# Mutating a nanobody against a Rufibacter STAS/SEC14 domain protein

A helix-borne leucine anchored the modelled site on our target, a STAS/SEC14 domain-containing protein from Rufibacter. An acidic loop lay beside it, and a strand with aromatic side chains ran nearby.

Target sequence: MMRIKEFPFLSVEVDEKASVISLHWSSEFTSEQYRQGCTWGLERVTALQLRYWLADTSKFARLQPADQKWTSEFLFPELSKVGLVKMAVVIPEDLYSHLAISTIIVEAKDATTFDTHYFVKQEEALAWMQS

Starting nanobody (VHH): QVQLQESGGGLVQAGDSLRLSCTTSGSISSRYIMGWFRQAPGEEREFGASIGRSGRTNYADSVKGRFTISRDNAKNTVYLQMNSLKAEDTAVYYCAAAEITSGEPGGIEPYWGQGTQVTVSS

The two are predicted to dock like this:
């Protein structure tokens, strides 16, 4: 994987050969930072025609309800429009964050064309995306 | 199946402390994340505190600094130490658990306890 962007709150890596973008979130970020990181990732998927998105949410602590709604109503549909095939989620340790992500996925289901799957470990997610 | 039983609720005065316990019927191994939620009459159930597989904790802003969640896996028990209680902490407190495993998203329901009443008088 090639690292292509470092934010204080997010590390982004791309493996063009595997067609994977990986987003490694910190536990601390504002709504503005969250949407900035997501939008940056969407722009990279679009520009490089990437097929697979790894969302490393293992450290998530708080995702505001408005950001959950923004994710389900904007981000997931936009990723679908640009042709994303699979999204792997490395599961957060936090029960609140776990429920928040489940809500996003359920609420976005009708507008989502890509397969989404939960993983305990990143290595499992990477293997699944290449299967 | 995991069953959860809360205990330790009661009537206390503002400023008092109280410790809630949540005992599980099965192992609360490293695959489970645990938390406490609360529900005041006529309100939605709201997040209070959680403790993850590694022991990392998270707290709602309204309780941070006053409540401490902890777990004892040998006793299959999760605790909520509640200090400096306020009238607005009056609620039914529910223990919750979710198993963390790889799988398809959606349809995952946490296991919930039956709740224990905490009432804080002024």

All structures and binding outcomes here came from a model, and none was measured. Numbering is sequential along each chain, not by an antibody scheme. A script chose the mutations, always in the binder, and each step was compared with the template, the best design up to then.

## Step 1: S54->P, N58->Q, S102->K

In CDR2, S54 hydrogen-bonded to target E93, and N58 to target D94 and the A61 backbone. In CDR3, S102 lay against target F119 and hydrogen-bonded to E124 and the V120 backbone.

Introduced into the template, these mutations produced a large predicted loss in binding. No reliable pose emerged, and the template stayed. Losing both hydroxyls while lengthening the amide may have upset short-range hydrogen bonds.

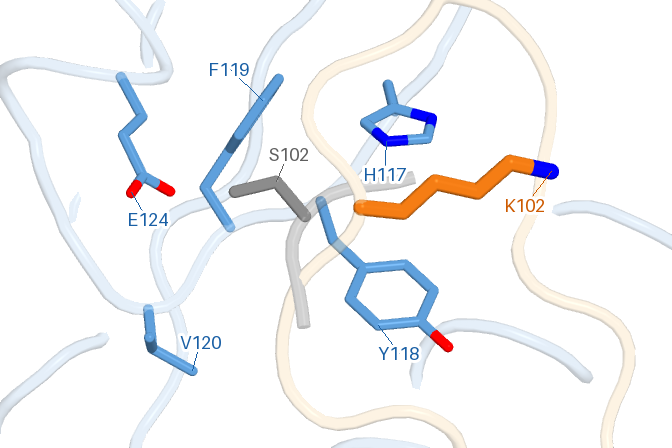
S102->K near target F119, V120 and E124, with the old side chain gray, the new one orange and target residues blue. Each close-up shows one of several predicted models, with close polar atoms joined by dashes; some don't hold up in repeat predictions, and the text doesn't count them.

## Step 2: R56->K, A96->L, G103->A

CDR2 R56 grazed target S27, K59 and E93. In CDR3, A96 brushed target L95, and G103 shared a backbone hydrogen bond with target Y118.

Per the model, binding fell steeply, and the variant was dropped. Its placement was uncertain, but added bulk near the helix or strand seemed likelier to matter than the charge-preserving lysine.

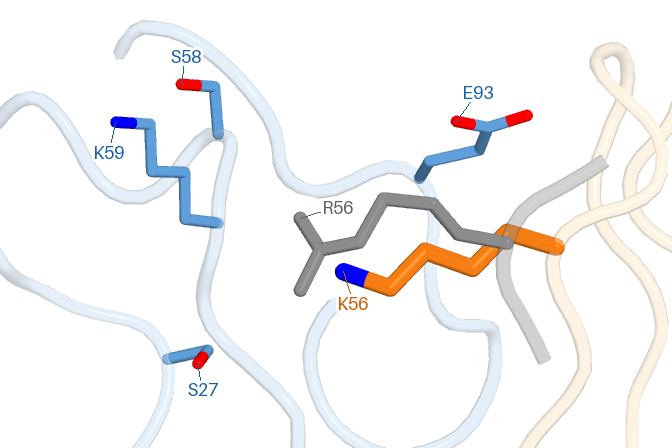
R56->K beside target S27, K59 and E93.

## Step 3: G35->R, R56->G

CDR1 G35 lightly touched target L95, while R56 skimmed the edge of the site.

Our model estimated that the pair greatly diminished binding, so neither was kept. The complex was poorly defined. A long, charged arginine might fit badly beside the leucine, although removing R56 could also have contributed.

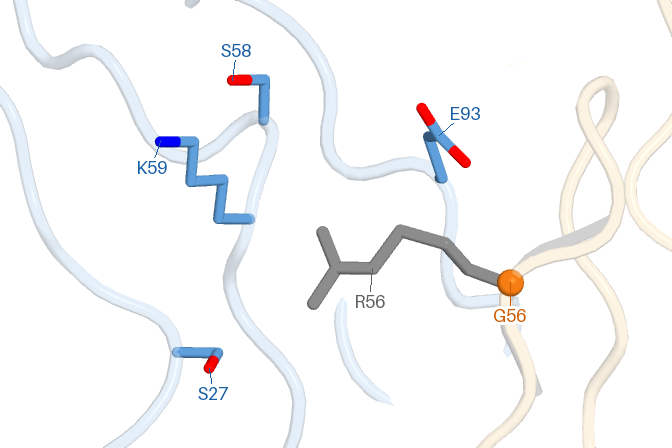
R56->G, overlaid on the template's pose, near target S27, K59 and E93.

## Step 4: G52->L, S54->G

Both CDR2 positions faced target E93, G52 glancingly and S54 through a hydrogen bond.

These mutations likely made the nanobody a far looser binder, by prediction, and were discarded. The model settled on no pose. Plausibly, leucine crowded the acidic loop just as glycine removed a hydrogen-bond donor.

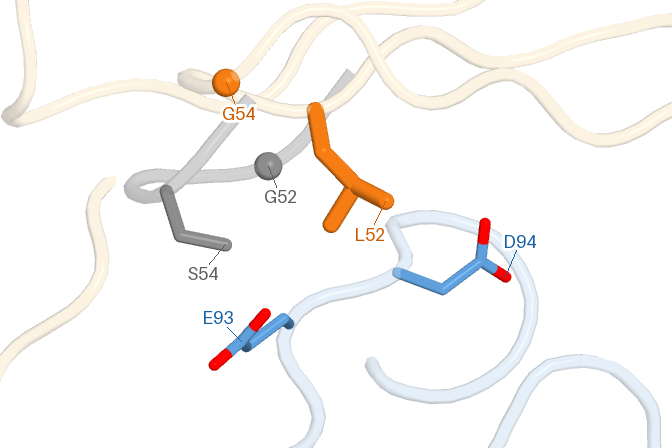
G52->L and S54->G beside target E93 and D94.

## Step 5: S54->W, I100->E

S54 bonded to target E93, and CDR3 I100 rested against target I91.

Carrying both mutations, the binder formed a much weaker predicted interaction, and the template stood. No dependable geometry resulted. Tryptophan may have been too large, and glutamate would bring negative charge to a hydrophobic contact near an acidic loop.

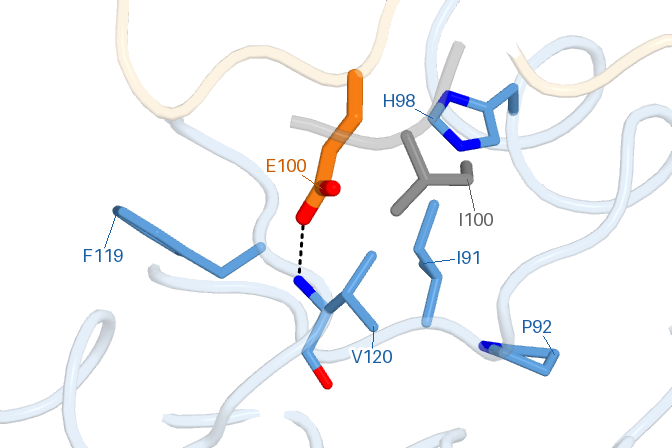
I100->E among target I91, P92, H98 and V120.

## Step 6: G35->R, G106->A

G35 sat at the fringe of target L95, and CDR3 G106 had no persistent target contact.

In the template, this pair produced a large computed loss in binding and was set aside. The binder could not be placed reliably. Arginine at 35 had now accompanied steep losses with different partners, making it the main suspect.

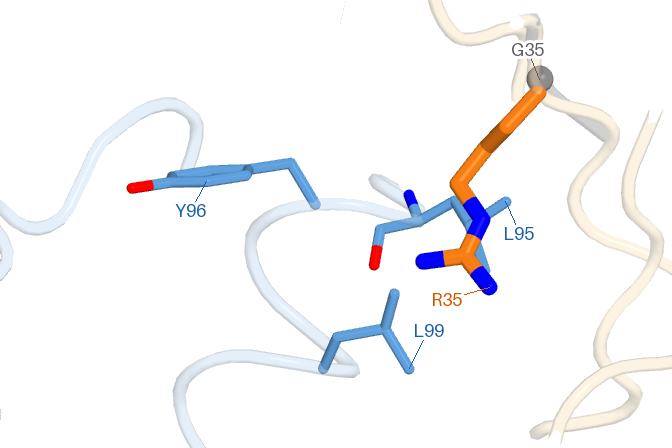
G35->R, overlaid on the template's pose, near target L95, Y96 and L99.

## Step 7: G35->E, G103->E

G35 bordered target L95, and G103 paired with the target Y118 backbone.

Modelled binding moved sharply downward, leaving the template unchanged. Without a trustworthy pose, we could only infer that charged side chains might obstruct close approach to the leucine or the strand.

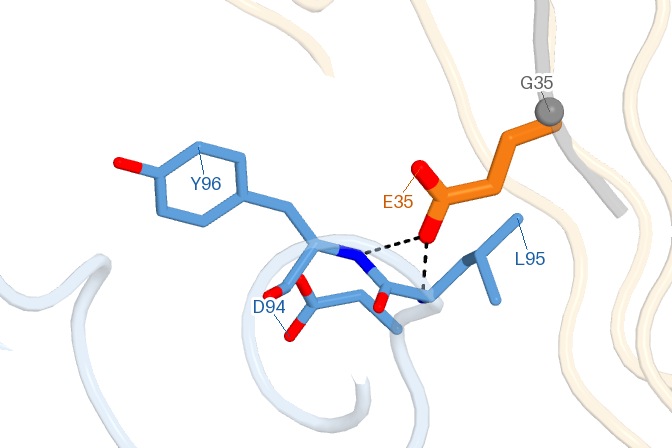
G35->E beside target D94, L95 and Y96.

## Step 8: G35->S, S102->I

G35 brushed target L95, while binder S102 bonded to target V120 and E124.

Our model estimated much poorer binding, and the pair was dropped. The pose was unresolved. Isoleucine, like lysine earlier, lacked the hydroxyl that probably linked those partners. Position 35 might also have had no room even for serine.

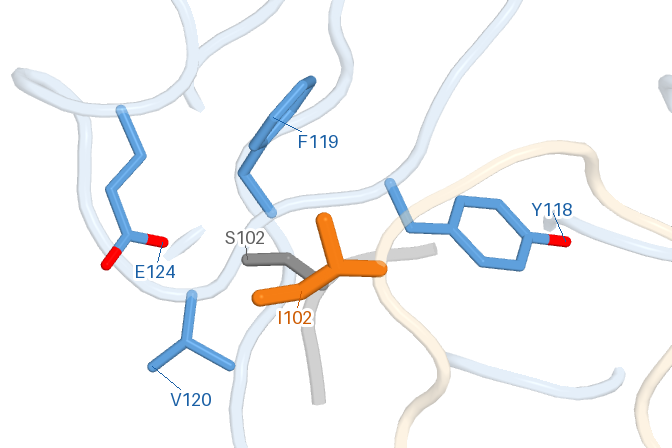
S102->I near target Y118, F119, V120 and E124.

## Step 9: S54->N, I100->L, G103->H

S54 bonded to target E93, I100 touched target I91, and G103 paired with target Y118.

The prediction was a far looser binder, which was not kept. N54 made no lasting contact, L100 lay against target E93, and H103 only grazed target H117 and Y118. Binder I33 traded target H98 for D94, N58 lost its bond to target A61, and P105 left target Y118. Losing hydrogen bonds at both loop and strand probably mattered.

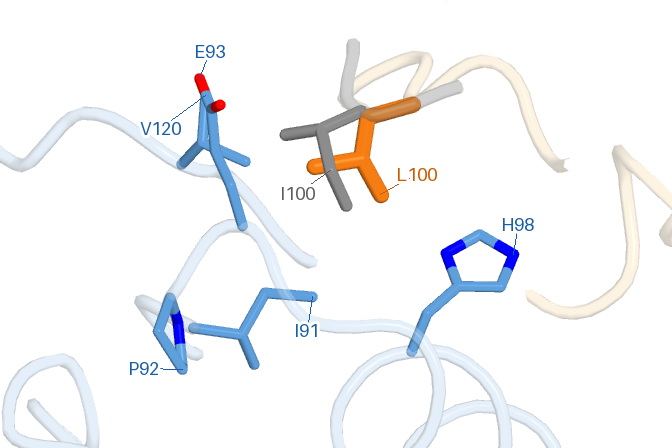
I100->L among target I91, P92, E93 and H98.

## Step 10: R56->S, E104->G, I108->T

R56 skimmed target S27, K59 and E93. In CDR3, E104 grazed target H117, and I108 leaned on target Y118.

With these mutations, the modelled interaction was much weaker, so the template remained. S56 had no stable contact, G104 brushed target H117 and Y118, and the T108 backbone bonded to target H98. Binder R53 gained a salt bridge to target E93, and A98 met target H98. However, binder S54, N58 and S102 lost their bonds to target E93, A61 and V120, respectively, which apparently outweighed the gains.

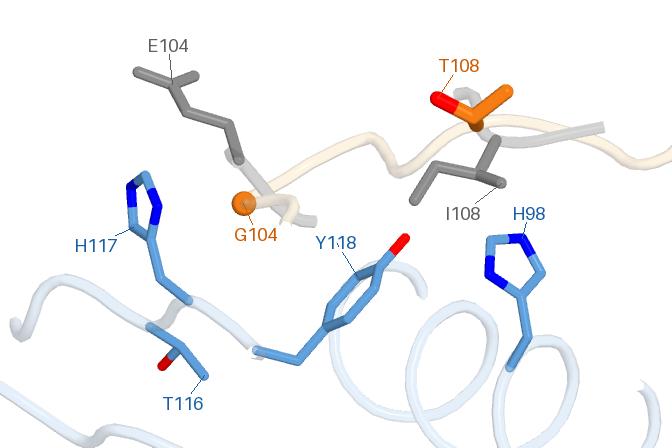
I108->T and E104->G near target H98, T116, H117 and Y118.

## Step 11: S50->L, A98->Y

CDR2 S50 hydrogen-bonded to target D94, and CDR3 A98 lightly touched target L95.

Introducing the pair produced a large drop in predicted binding, and it was discarded. No convincing complex formed. Leucine could not replace the hydroxyl's bond, and tyrosine may have overfilled the space beside the helix.

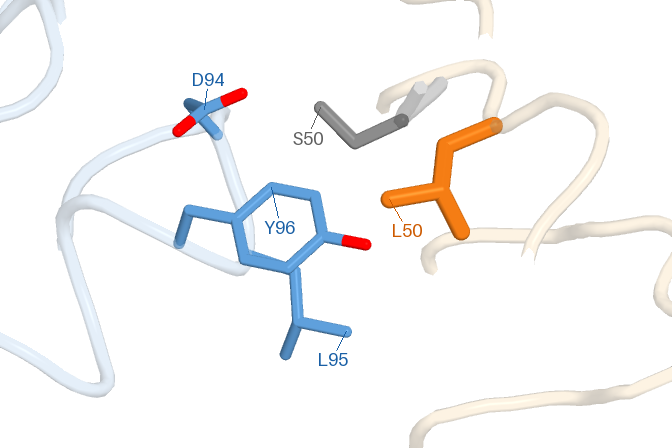
S50->L beside target D94, L95 and Y96.

## Step 12: I33->V, E104->Q

CDR1 I33 nestled against target E93, L95 and H98, while E104 brushed target H117.

Per the model, binding declined greatly, and the template was retained. The pose was uncertain, and the contacts did not explain so large an effect from such conservative changes, though valine may have left a gap.

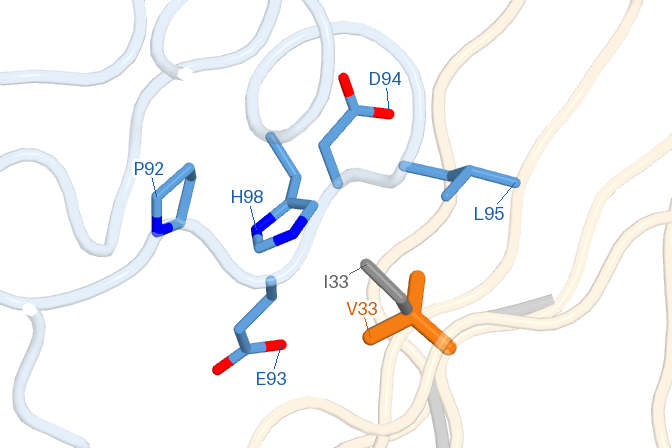
I33->V, overlaid on the template's pose, near target E93, L95 and H98.

## Step 13: A98->S, G106->T

Binder A98 grazed target L95, and G106 had no regular partner.

Our model estimated that the pair boosted binding, and this variant became the template. S98 hydrogen-bonded to target H98, while T106 still found no steady partner. Binder E104 settled against target H117, and I108 left target Y118. Serine plausibly added a polar contact without tyrosine's bulk, but it was not tested alone.

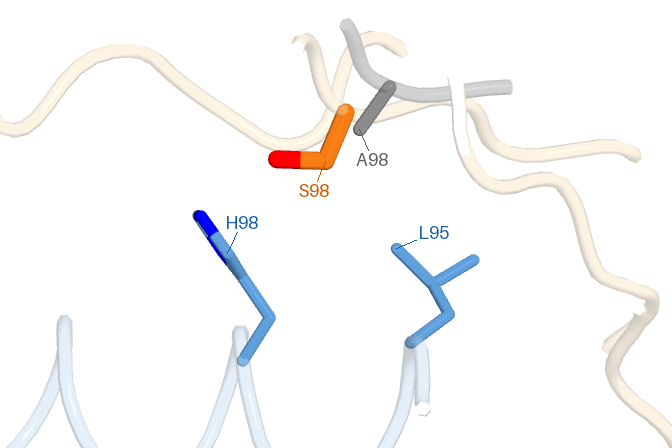
A98->S beside target L95 and H98.

## Step 14: I100->L, P110->D

In CDR3, I100 lay against target I91, and P110 against target L99.

The pair made the nanobody a looser binder in the model, and neither mutation was carried forward. Both new residues kept those partners, but binder S98 lost its bond to target H98. Aspartate probably suited the hydrophobic neighbor poorly, and removing proline may have relaxed the loop.

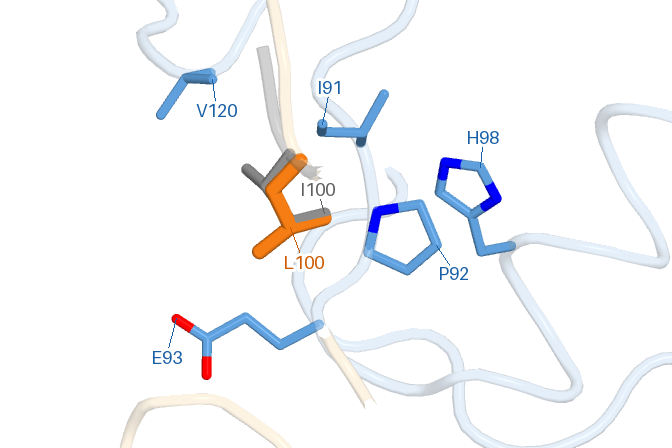
I100->L near target I91, P92, H98 and V120.

## Step 15: I100->L, E104->R, T106->G

I100 touched target I91, E104 rested on target H117, and T106 lacked a consistent contact.

Carrying these mutations, the binder formed a stronger predicted interaction and became the template. L100 kept target I91. R104 hydrogen-bonded to target H98, lay against target Y118 and paired with its backbone. The restored G106 paired with the target T116 backbone, and the G103 and G107 backbones gained bonds to target H117 and Y118, respectively. Binder S50 also met target L95, while P105 left target I105, T116 and Y118.

CDR3 appeared to have exchanged proline packing for backbone hydrogen bonds, perhaps helped by arginine's reach and glycine's flexibility. No single mutation could be credited, though the result suggested that L100 was tolerable and pointed to D110 in the previous step.

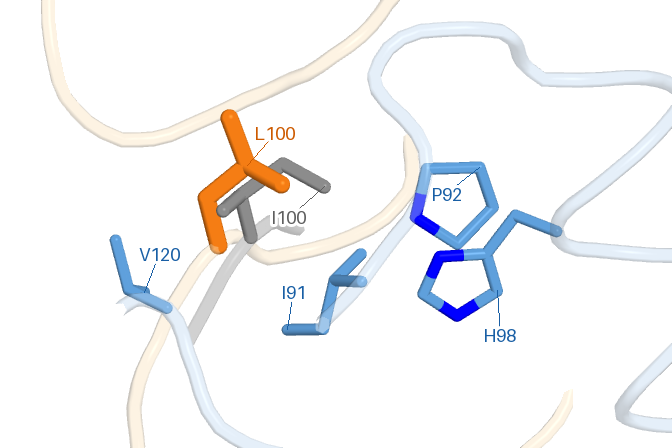
I100->L beside target I91, P92, H98 and V120.

## The resulting design

The best design overall came from step 15 and differed from the start by A98->S, I100->L and E104->R. Its interface was confidently modelled, and its predicted binding was far better than the start's.

Final sequence: QVQLQESGGGLVQAGDSLRLSCTTSGSISSRYIMGWFRQAPGEEREFGASIGRSGRTNYADSVKGRFTISRDNAKNTVYLQMNSLKAEDTAVYYCAASELTSGRPGGIEPYWGQGTQVTVSS

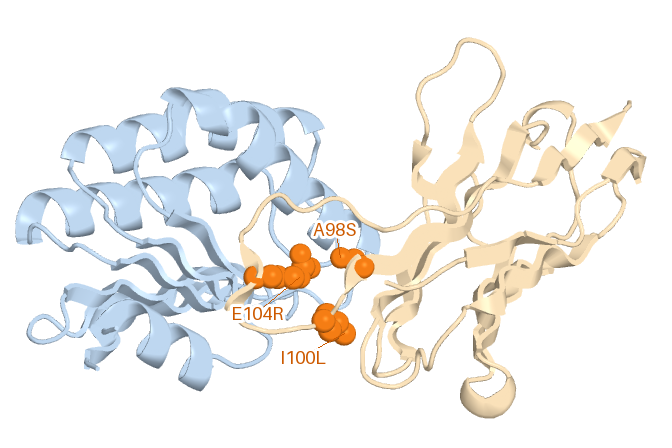
The whole final complex, with the target pale blue, the binder pale orange and side chains differing from the start as orange spheres.

## What this target wants from a binder

At target L95, Y96 and L99, the predictions favored hydrophobic cover from binder I33, F37, F47 and P110, with isoleucine or leucine at 100 against target I91. At target E93 and D94, they favored compact hydrogen-bond donors, binder S50, S54 and N58, plus the positive charge of R53.

Target H98 was served by a small hydroxyl at binder 98 and a long arginine at 104. Along target T116 to Y118, the predictions favored backbone hydrogen bonds from R104 and the glycines at 103, 106 and 107, with binder S102 linking target V120 and E124.

The predictions argued against side chains at binder 35, 52 and 103, bulk at 96 and 98, acids at 100 and 110, and replacing the serines at 50, 54 and 102. Since mutations always came in groups, each of these preferences remained an inference.